# Design review: a minibinder against a DUF1508 domain-containing protein

The surface that the starting binder covered on the target, a DUF1508 domain-containing protein, was a patch made mostly of β-strands, with tyrosine, valine and isoleucine side chains set among charged residues. The binder was 78 residues long and met this patch with two helices.

Target sequence: MHVFAVCYRDKDGFFQYSVDAKGRVLTCETHDAALASMCDQIDYRESLLAGEPKYKVVPKRKFGIIRSSDIVRDGIEYKIPEYEKERVRRELNTICVRKVRILG

Starting binder sequence: NDEIYARLQRERLAAFRQFLEDRRKVYGIVAELERTGGSKAEFDRAAEQYLEVEREWRRRANGVVRRYRERLAEAARQ

Folding the sequences together gives this model.
Amino acid sequence: MHVFAVCYRDKDGFFQYSVDAKGRVLTCETHDAALASMCDQIDYRESLLAGEPKYKVVPKRKFGIIRSSDIVRDGIEYKIPEYEKERVRRELNTICVRKVRILG
Amino acid sequence: NDEIYARLQRERLAAFRQFLEDRRKVYGIVAELERTGGSKAEFDRAAEQYLEVEREWRRRANGVVRRYRERLAEAARQ
């Protein structure tokens, strides 16, 4: 019996299998399901590298009187520290779907 | 009085955490407007929501300070 799993390489070059919250290998019955999972995992990792936009409100003044307020970009917030970005990039560069044989 | 200070610190932190959460929701609204091409009126409403989040935080923070001072005054009479 075969299943499909999403994989990427660690810093030592070994394949690691994507796991669920309980640490079990995430397996899919079909190749298409694994591709969808891989796309979601790619999107997630790209979002970590891109970060989230921050905003601020600035007063809009006319003749010293505040008439309205504008909301503008105020930088980017990242969910991961800088030193973890290398791991995320490596995972993105090596992520793939592999066919896995289940032995009974 | 150590208990009163500890309660003040906890309440101040809780108020700030609520502010951060509310502000993050406004950030999400603005990000969506940027992605979809929101109108000036929609951005103006988001700016007003942001200002209301700040006003609520100020109200909450002032309330914490007021209650702290009341507790200190009560403790001094006992």
């Amino acid at each position: 019996m075969h299943v499909f799993a999403v994989c990427y390489r660690d810093k030592d070059g070994f394949f690691q299998y994507s796991v669920d919250a309980k640490g079990r290998v995430l397996t899919c019955e079909t190749h298409d399901a694994a591709l969808a999972s891989m796309c979601d995992q790619i999107d997630y990792r790209e979002s970590l590298l891109a970060g989230e936009p921050k905003y601020k409100v600035v007063p809009k003044r006319k003749f010293g009187i505040i008439r309205s307020s504008d909301i503008v970009r105020d930088g980017i917030e990242y969910k991961i520290p800088e030193y973890e970005k290398e791991r995320v990039r490596r995972e993105l560069n090596t992520i793939c779907v592999r066919k896995v044989r289940i032995l009974g | 009085n150590d208990e009163i200070y500890a309660r003040l610190q906890r309440e101040r932190l809780a108020a700030f955490r609520q502010f951060l959460e509310d502000r993050r929701k406004v950030y999400g609204i603005v990000a969506e407007l940027e992605r979809t091409g929101g109108s000036k009126a929609e951005f103006d409403r988001a700016a007003e929501q942001y200002l209301e989040v700040e006003r609520e935080w100020r109200r909450r923070a002032n309330g914490v300070v007021r209650r702290y001072r009341e507790r200190l005054a009560e403790a001094a009479r006992q």

From binder helix 1, Tyr27 lay against target Lys54 and Tyr55, Val30 against Tyr55 and Ile71, and Glu34 reached Tyr55 and Arg73. From helix 2, Ala47, Tyr50 and Leu51 covered the area around target Val57 and Ile71.

Every structure here, and every rise, fall or lack of change in affinity, was estimated by computation and not measured. A script chose the edits and made each mutant from the working design, meaning the best design up to that point.

## Helix 1 and the strand patch

The first mutant combined Tyr27Met with Glu34Tyr, and predicted affinity fell sharply. Binder Tyr27 had hydrogen-bonded to the backbone of target Tyr55, while Glu34 had hydrogen-bonded to the same residue and formed a salt bridge with target Arg73. Methionine has no hydroxyl and tyrosine no negative charge, so both edits plausibly removed polar anchors. The mutant could not be placed reliably on the target, leaving its new contacts unknown.

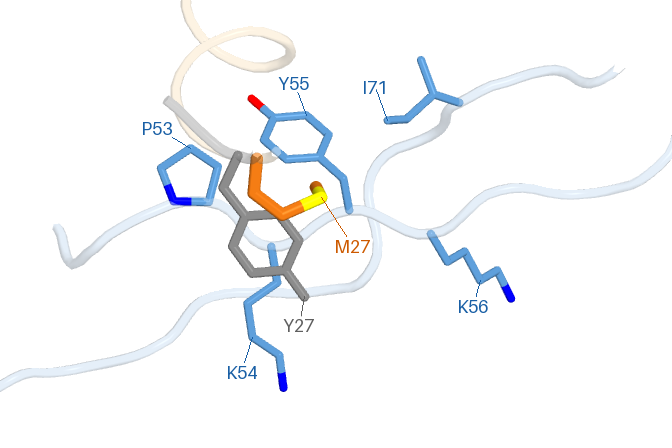
Tyr27Met overlaid on the earlier pose, with the old side chain in gray, the new one in orange, and target residues including Lys54, Tyr55 and Ile71 in blue. In every panel, a dashed line is a polar contact in that particular model; the text counts only contacts that most of the models share.

Ala15Val with Leu20Lys left predicted affinity essentially unchanged. Neither helix 1 position made a lasting contact with the target before or after the edits, which probably explains why the added bulk and charge mattered so little. The starting sequence remained the working design.

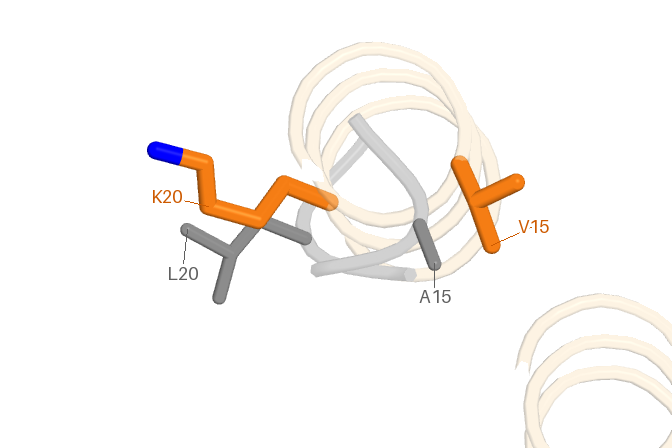
Ala15Val and Leu20Lys, with no target residue near enough to be drawn.

Pairing Tyr27Lys with Ala47Trp brought a large fall in predicted affinity, and no dependable pose emerged. Binder Ala47 had sat against target Ser69 and Ile71, where a space suited to a methyl group may not have admitted an indole. Lysine at 27 also replaced an aromatic ring with a positive charge beside target Lys54. Either edit could have been responsible.

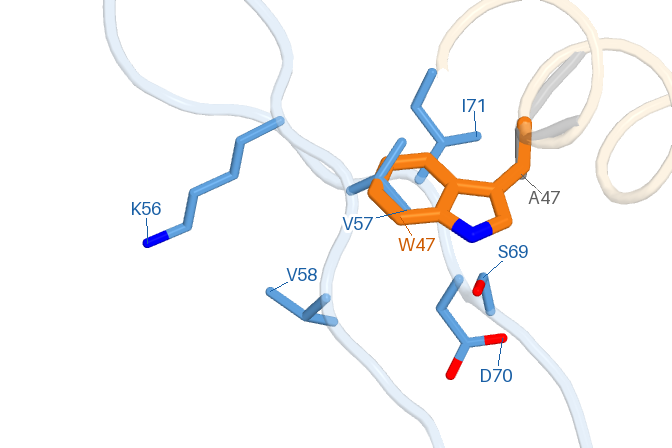
Ala47Trp overlaid on the earlier pose, near target Val57, Ser69, Asp70 and Ile71.

## The start of helix 1 and the end of helix 2

With Arg12Tyr, Leu20Lys and Tyr68Met together, predicted affinity rose sharply. None of the original residues had held a steady contact, but the binder now shifted and all three replacements engaged a target helix. Tyr12 lay against target Leu35, Met38 and Cys39, and Met68 against His31 and Leu35. Lys20 rested on target Ile42 and Glu46 and formed salt bridges with Asp43 and Glu46. Elsewhere, binder Tyr5 gained packing and a hydrogen bond with target His31, and Gln9 reached target Cys96.

The chemistry appeared well matched, with uncharged side chains on the helix's hydrophobic stretch and an amine at its acidic end. Leu20Lys had done nothing alongside Ala15Val, so its salt bridges probably depended on the accompanying edits and the shift. All three edits entered the working design.

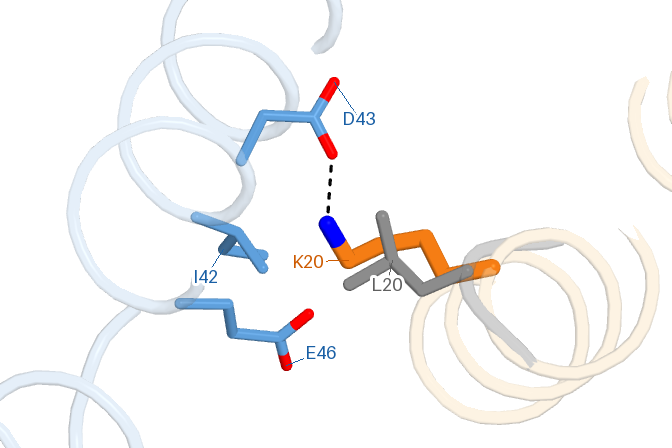
Leu20Lys beside target Ile42, Asp43 and Glu46, with the old binder overlaid on the new pose.

Tyr5Phe and Glu21Ala raised predicted affinity. Binder Phe5 kept a ring against target His31 but gave up the hydrogen bond, which was apparently dispensable. Position 21 had no steady contact in either form, though alanine generally favors a helix. Binder Gln9 moved from target Cys96 and Val97 to Leu35, Phe16 gained contact with target Asp43, and Arg23 came near the like charge of target Lys54. These mixed changes did not single out a cause. Both edits were carried forward.

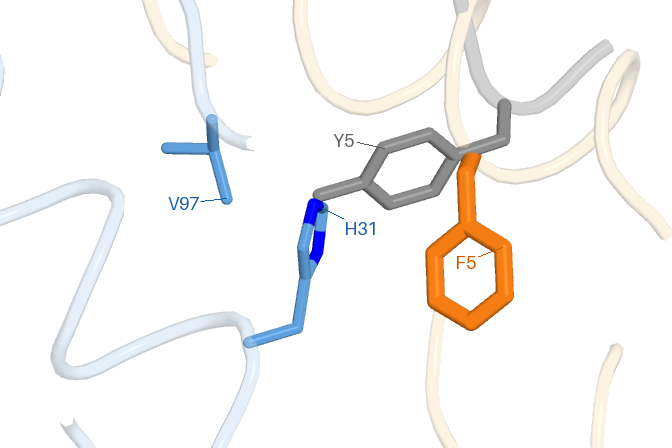
Tyr5Phe with target His31 and Val97.

## Contacts across the target's helix and strands

Predicted affinity dropped steeply with Lys20Met and Leu51Lys, and the mutant had no reliable pose. Methionine kept a long side chain at binder position 20 but could not form the salt bridges to target Asp43 and Glu46. Lysine at 51 put a charge where leucine had covered target Val57. Each edit looked like a chemical mismatch, and their effects could not be separated.

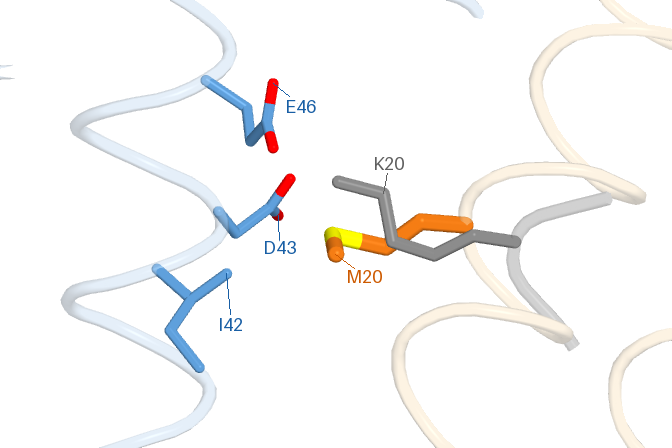
Lys20Met with target Ile42, Asp43 and Glu46.

The mutant carrying Tyr27Asn and Val65Leu showed a large fall in predicted affinity. In a shifted pose, binder Asn27 kept none of tyrosine's contacts with target Lys54 and Tyr55, perhaps because it was too short. Leu65 only grazed target Asp32 and Leu35, whereas valine had packed against Asp32. Binder Arg23 also lost its salt bridge to target Asp43, and new contacts with target Val97 and His31 evidently did not compensate.

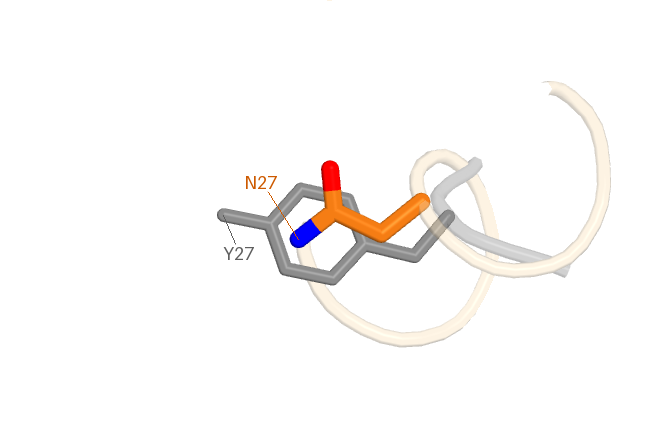
Tyr27Asn with the old binder overlaid on the new pose and no target residue within drawing range.

Tyr12Arg together with Lys20Leu lowered predicted affinity greatly. Binder Tyr12 had covered target Leu35, Ala36 and Cys39. In a different pose, Arg12 lay against target Ile42 and took over the salt bridges to Asp43 and Glu46, while Leu20 merely brushed target Ala50. Pairing with those acids was therefore not sufficient, and their value probably depended on the rest of the binder staying in register.

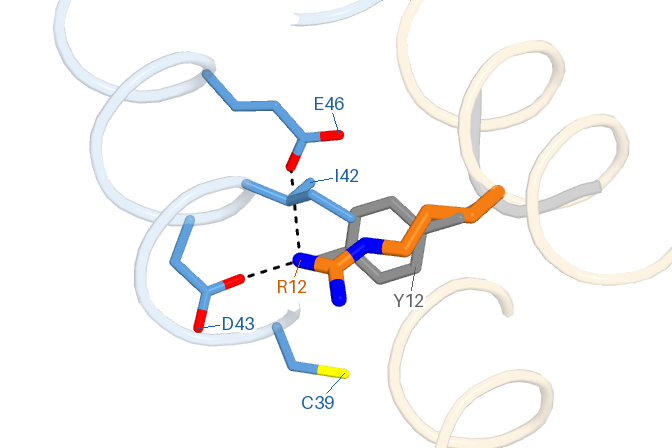
Tyr12Arg near target Cys39, Ile42, Asp43 and Glu46, with the old binder overlaid on the new pose.

## The rim of the interface and neighboring packing

A steep fall in predicted affinity followed Arg23Tyr, Arg24Ala and Ala31Gly, with no trustworthy placement of the binder. Arg23 had formed a salt bridge with target Asp43, Arg24 had no steady partner, and Ala31 had lightly touched target Tyr55. Losing positive charge near the acidic site may have hurt, and glycine may have loosened helix 1.

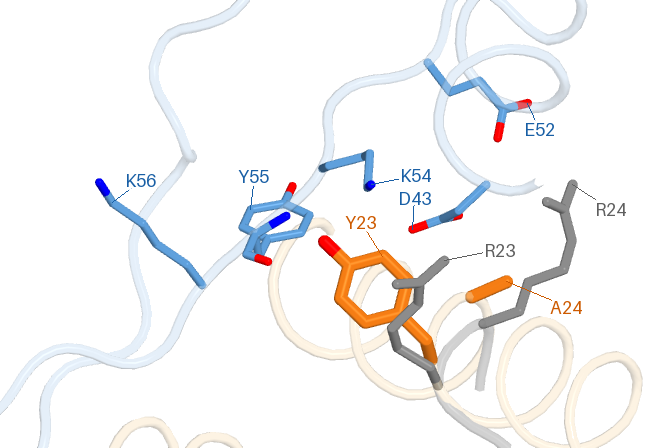
Arg23Tyr and Arg24Ala overlaid on the earlier pose, near target Asp43, Glu52, Lys54 and Tyr55.

For Ala31Lys with Arg69Lys, predicted affinity fell far below that of the working design, and the pose was uncertain. Lysine at 31 brought length and charge to a position that had only skimmed target Tyr55. At 69 it preserved the charge, but may not have reproduced the geometry of arginine's salt bridge to target Asp32.

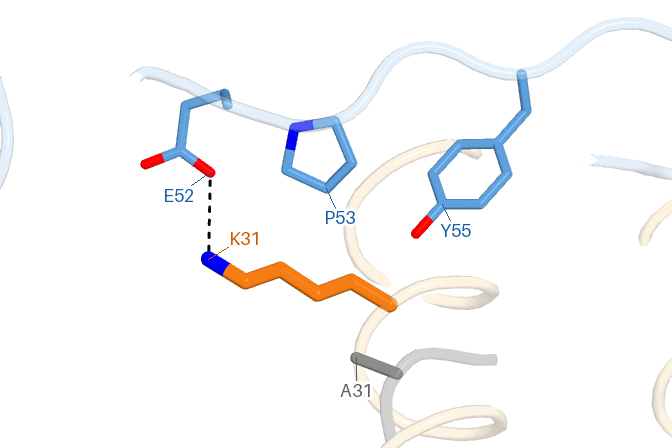
Ala31Lys with target Glu52, Pro53 and Tyr55.

Leu13Trp, Val30Met and Phe43Leu sent predicted affinity sharply down. Binder Leu13 had rested on target Met38 and Val30 on Tyr55 and Ile71, while Phe43 had only just reached Ile71. All three positions stayed hydrophobic, which suggests a problem of shape, such as crowding at 13 or 30. There was no reliable pose in which to check this.

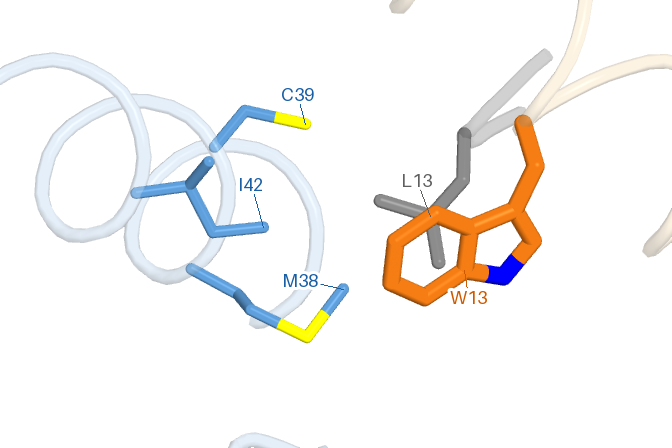
Leu13Trp overlaid on the earlier pose, beside target Met38, Cys39 and Ile42.

When Tyr27Leu, Ala46Leu and Leu51Tyr were combined, predicted affinity fell heavily. The original residues had met target Lys54 and Tyr55, the edge of Ile71, and Val57, respectively, but no replacement held a steady contact. The binder shifted, losing the salt bridge from Arg23 to target Asp43 while Leu72 reached target Phe4 and His31. Hydrophobic bulk alone did not seem enough to hold the strand patch.

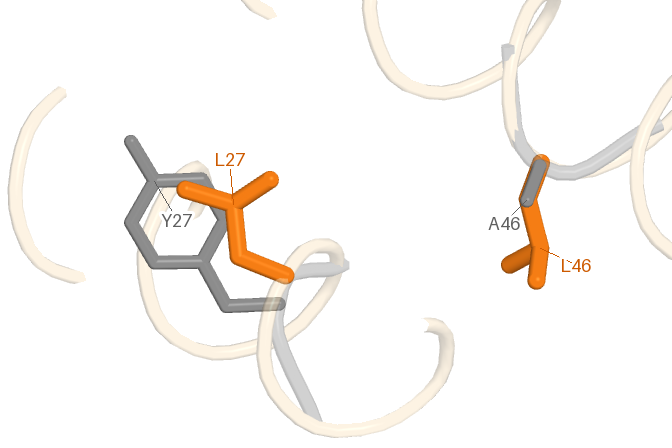
Tyr27Leu and Ala46Leu with the old binder overlaid on the new pose and no target residue close enough to show.

Three helix 2 edits, Phe43Ile, Asp44Arg and Ala46Asp, produced a large drop in predicted affinity and left the pose unresolved. Binder Asp44 had been close to target Asp70, so reversing its charge might have been expected to help. However, Phe43 and Ala46 had both bordered target Ile71. Removing a ring and adding a carboxylate beside that hydrophobic residue may have outweighed any benefit.

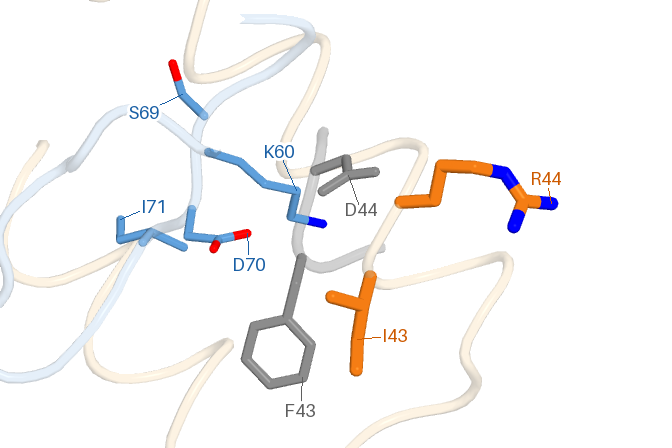
Asp44Arg and Phe43Ile overlaid on the earlier pose, near target Lys60, Ser69, Asp70 and Ile71.

Predicted affinity fell markedly with Ala31Tyr and Met68Asn. Binder Tyr31 packed against target Tyr55 more fully than alanine had, while Asn68 lost methionine's light contact with target His31. The pose shifted, and packing was lost between binder Tyr27 and target Lys54 and between binder Lys20 and target Asp43. The local gain may have come at the expense of established contacts.

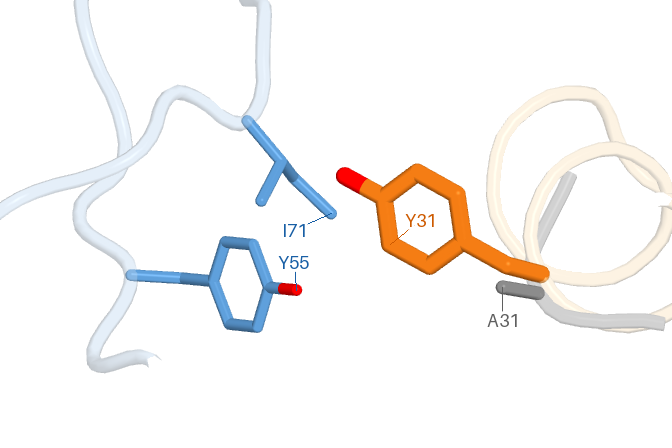
Ala31Tyr near target Tyr55 and Ile71, with the old binder overlaid on the new pose.

## Along the target helix

Phe19Tyr with Lys20Leu cut predicted affinity severely, and no convincing pose was found. Binder Phe19 had made no steady target contact, whereas Lys20 had paired with target Asp43 and Glu46. Loss of that charge was the simpler explanation and agreed with the earlier mutants that removed it, although an effect of the hydroxyl at 19 could not be excluded.

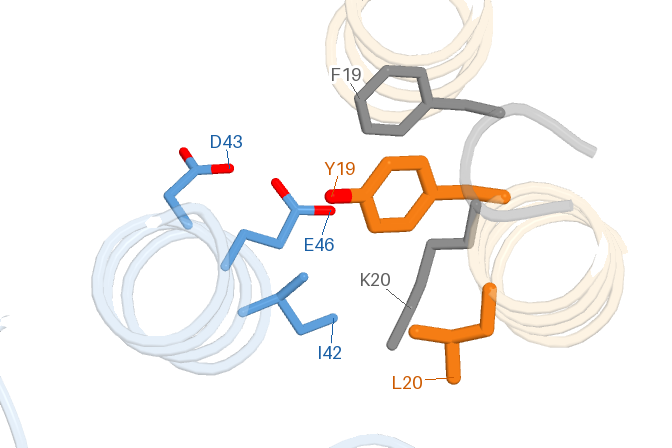
Lys20Leu and Phe19Tyr with target Ile42, Asp43 and Glu46.

Under Phe16Arg, Lys20Asp and Glu34Tyr, predicted affinity fell. Binder Phe16 had lain on target Cys39 and Asp43. In a different pose, Arg16 formed a salt bridge with target Glu46, packed against Leu92 and hydrogen-bonded to Asn93, close to the like charge of Arg89. Binder Asp20 lost lysine's salt bridges and only grazed target Arg89, and Tyr34 kept no hold on target Tyr55 or Arg73. The new Arg16 contacts may explain why the fall was smaller than in other mutants that replaced Lys20.

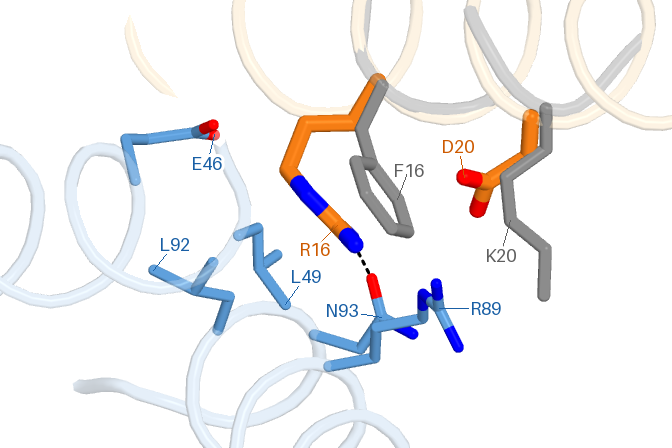
Phe16Arg and Lys20Asp near target Glu46, Arg89, Leu92 and Asn93, with the old binder overlaid on the new pose.

Gly63Ala plus Val65Leu lowered predicted affinity. Binder position 63 had no steady target contact in either form, and Leu65 lay against target Asp32 as valine had. The contacts did not explain this result.

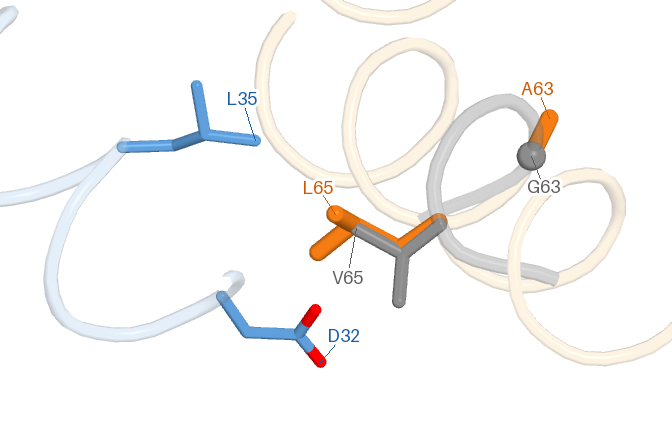
Val65Leu and Gly63Ala with target Asp32 and Leu35.

## The helix 1 tyrosines and the start of helix 2

Tyr12Met and Ala46Met led to a steep decline in predicted affinity, without a dependable pose. Flexible methionine may have been a poor substitute for the flat ring of binder Tyr12 on target Leu35, Ala36 and Cys39. At 46, it added bulk where alanine had just reached target Ile71. Every mutant that enlarged Ala46 fared badly, but each carried other edits too.

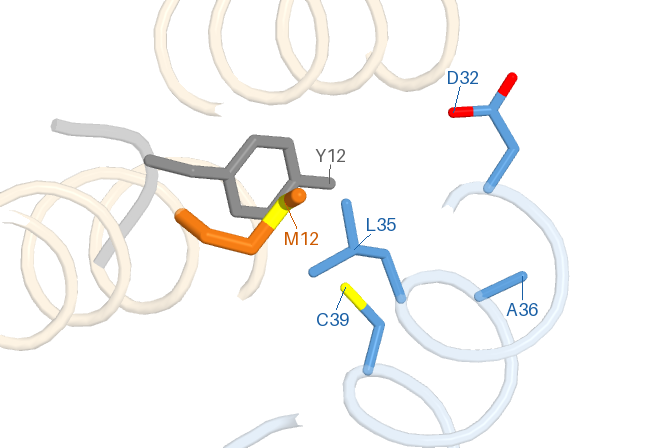
Tyr12Met with target Asp32, Leu35, Ala36 and Cys39.

With Tyr27Val and Lys40Trp, predicted affinity fell a long way, and the binder could not be placed with confidence. Tryptophan removed a positive charge near target Lys60 but added considerable bulk. Valine at binder position 27 offered neither tyrosine's reach across target Lys54 and Tyr55 nor its hydroxyl, a likely cost given the other mutants at this position.

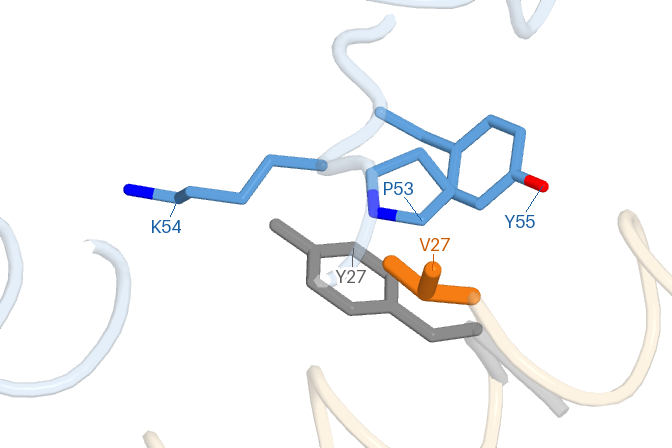
Tyr27Val overlaid on the earlier pose, beside target Pro53, Lys54 and Tyr55.

## The interface as a whole

The best design was the working design left by the fifth mutant. It carried Tyr5Phe, Arg12Tyr, Leu20Lys, Glu21Ala and Tyr68Met, with a confidently modelled interface and a predicted affinity far above that of the start.

Final binder sequence: NDEIFARLQREYLAAFRQFKADRRKVYGIVAELERTGGSKAEFDRAAEQYLEVEREWRRRANGVVRRMRERLAEAARQ

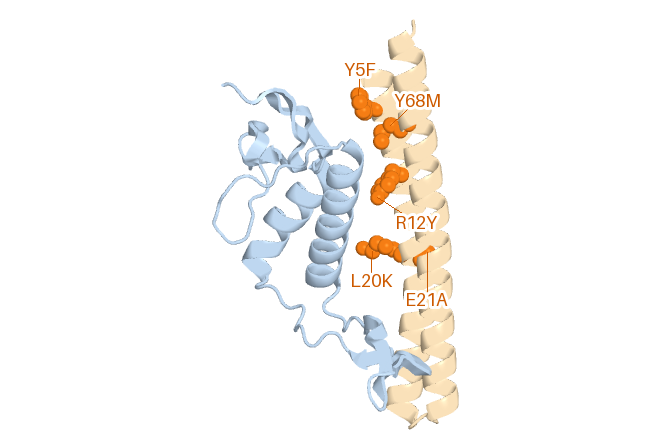
The final complex, with the target in pale blue, the binder in pale orange and side chains that differ from the start as orange spheres.

The predictions favored a binder that covered both the target's strands and its helix. Because every mutant carried several edits, the preferences at single positions remain inferences. On the strands, the favored arrangement had tyrosine at binder position 27, supplying a ring and a hydrogen bond to the backbone of target Tyr55, and an acid at 34 facing target Arg73. Compact Val30 and Ala47, together with Tyr50 and Leu51, covered target Tyr55, Val57 and Ile71.

On the target helix, the predictions favored aromatic rings at binder positions 5, 12 and 16 and leucine at 13, along the face from target His31 to Cys39. They also favored positive side chains opposite the acids, with binder Lys20 at target Asp43 and Glu46, Arg23 at Asp43, and Arg69 at Asp32. They disfavored mutants that replaced Tyr12, Lys20 or Tyr27, enlarged the small residues at 30, 31, 46, 47 or 65, or introduced charge beside target Val57 and Ile71.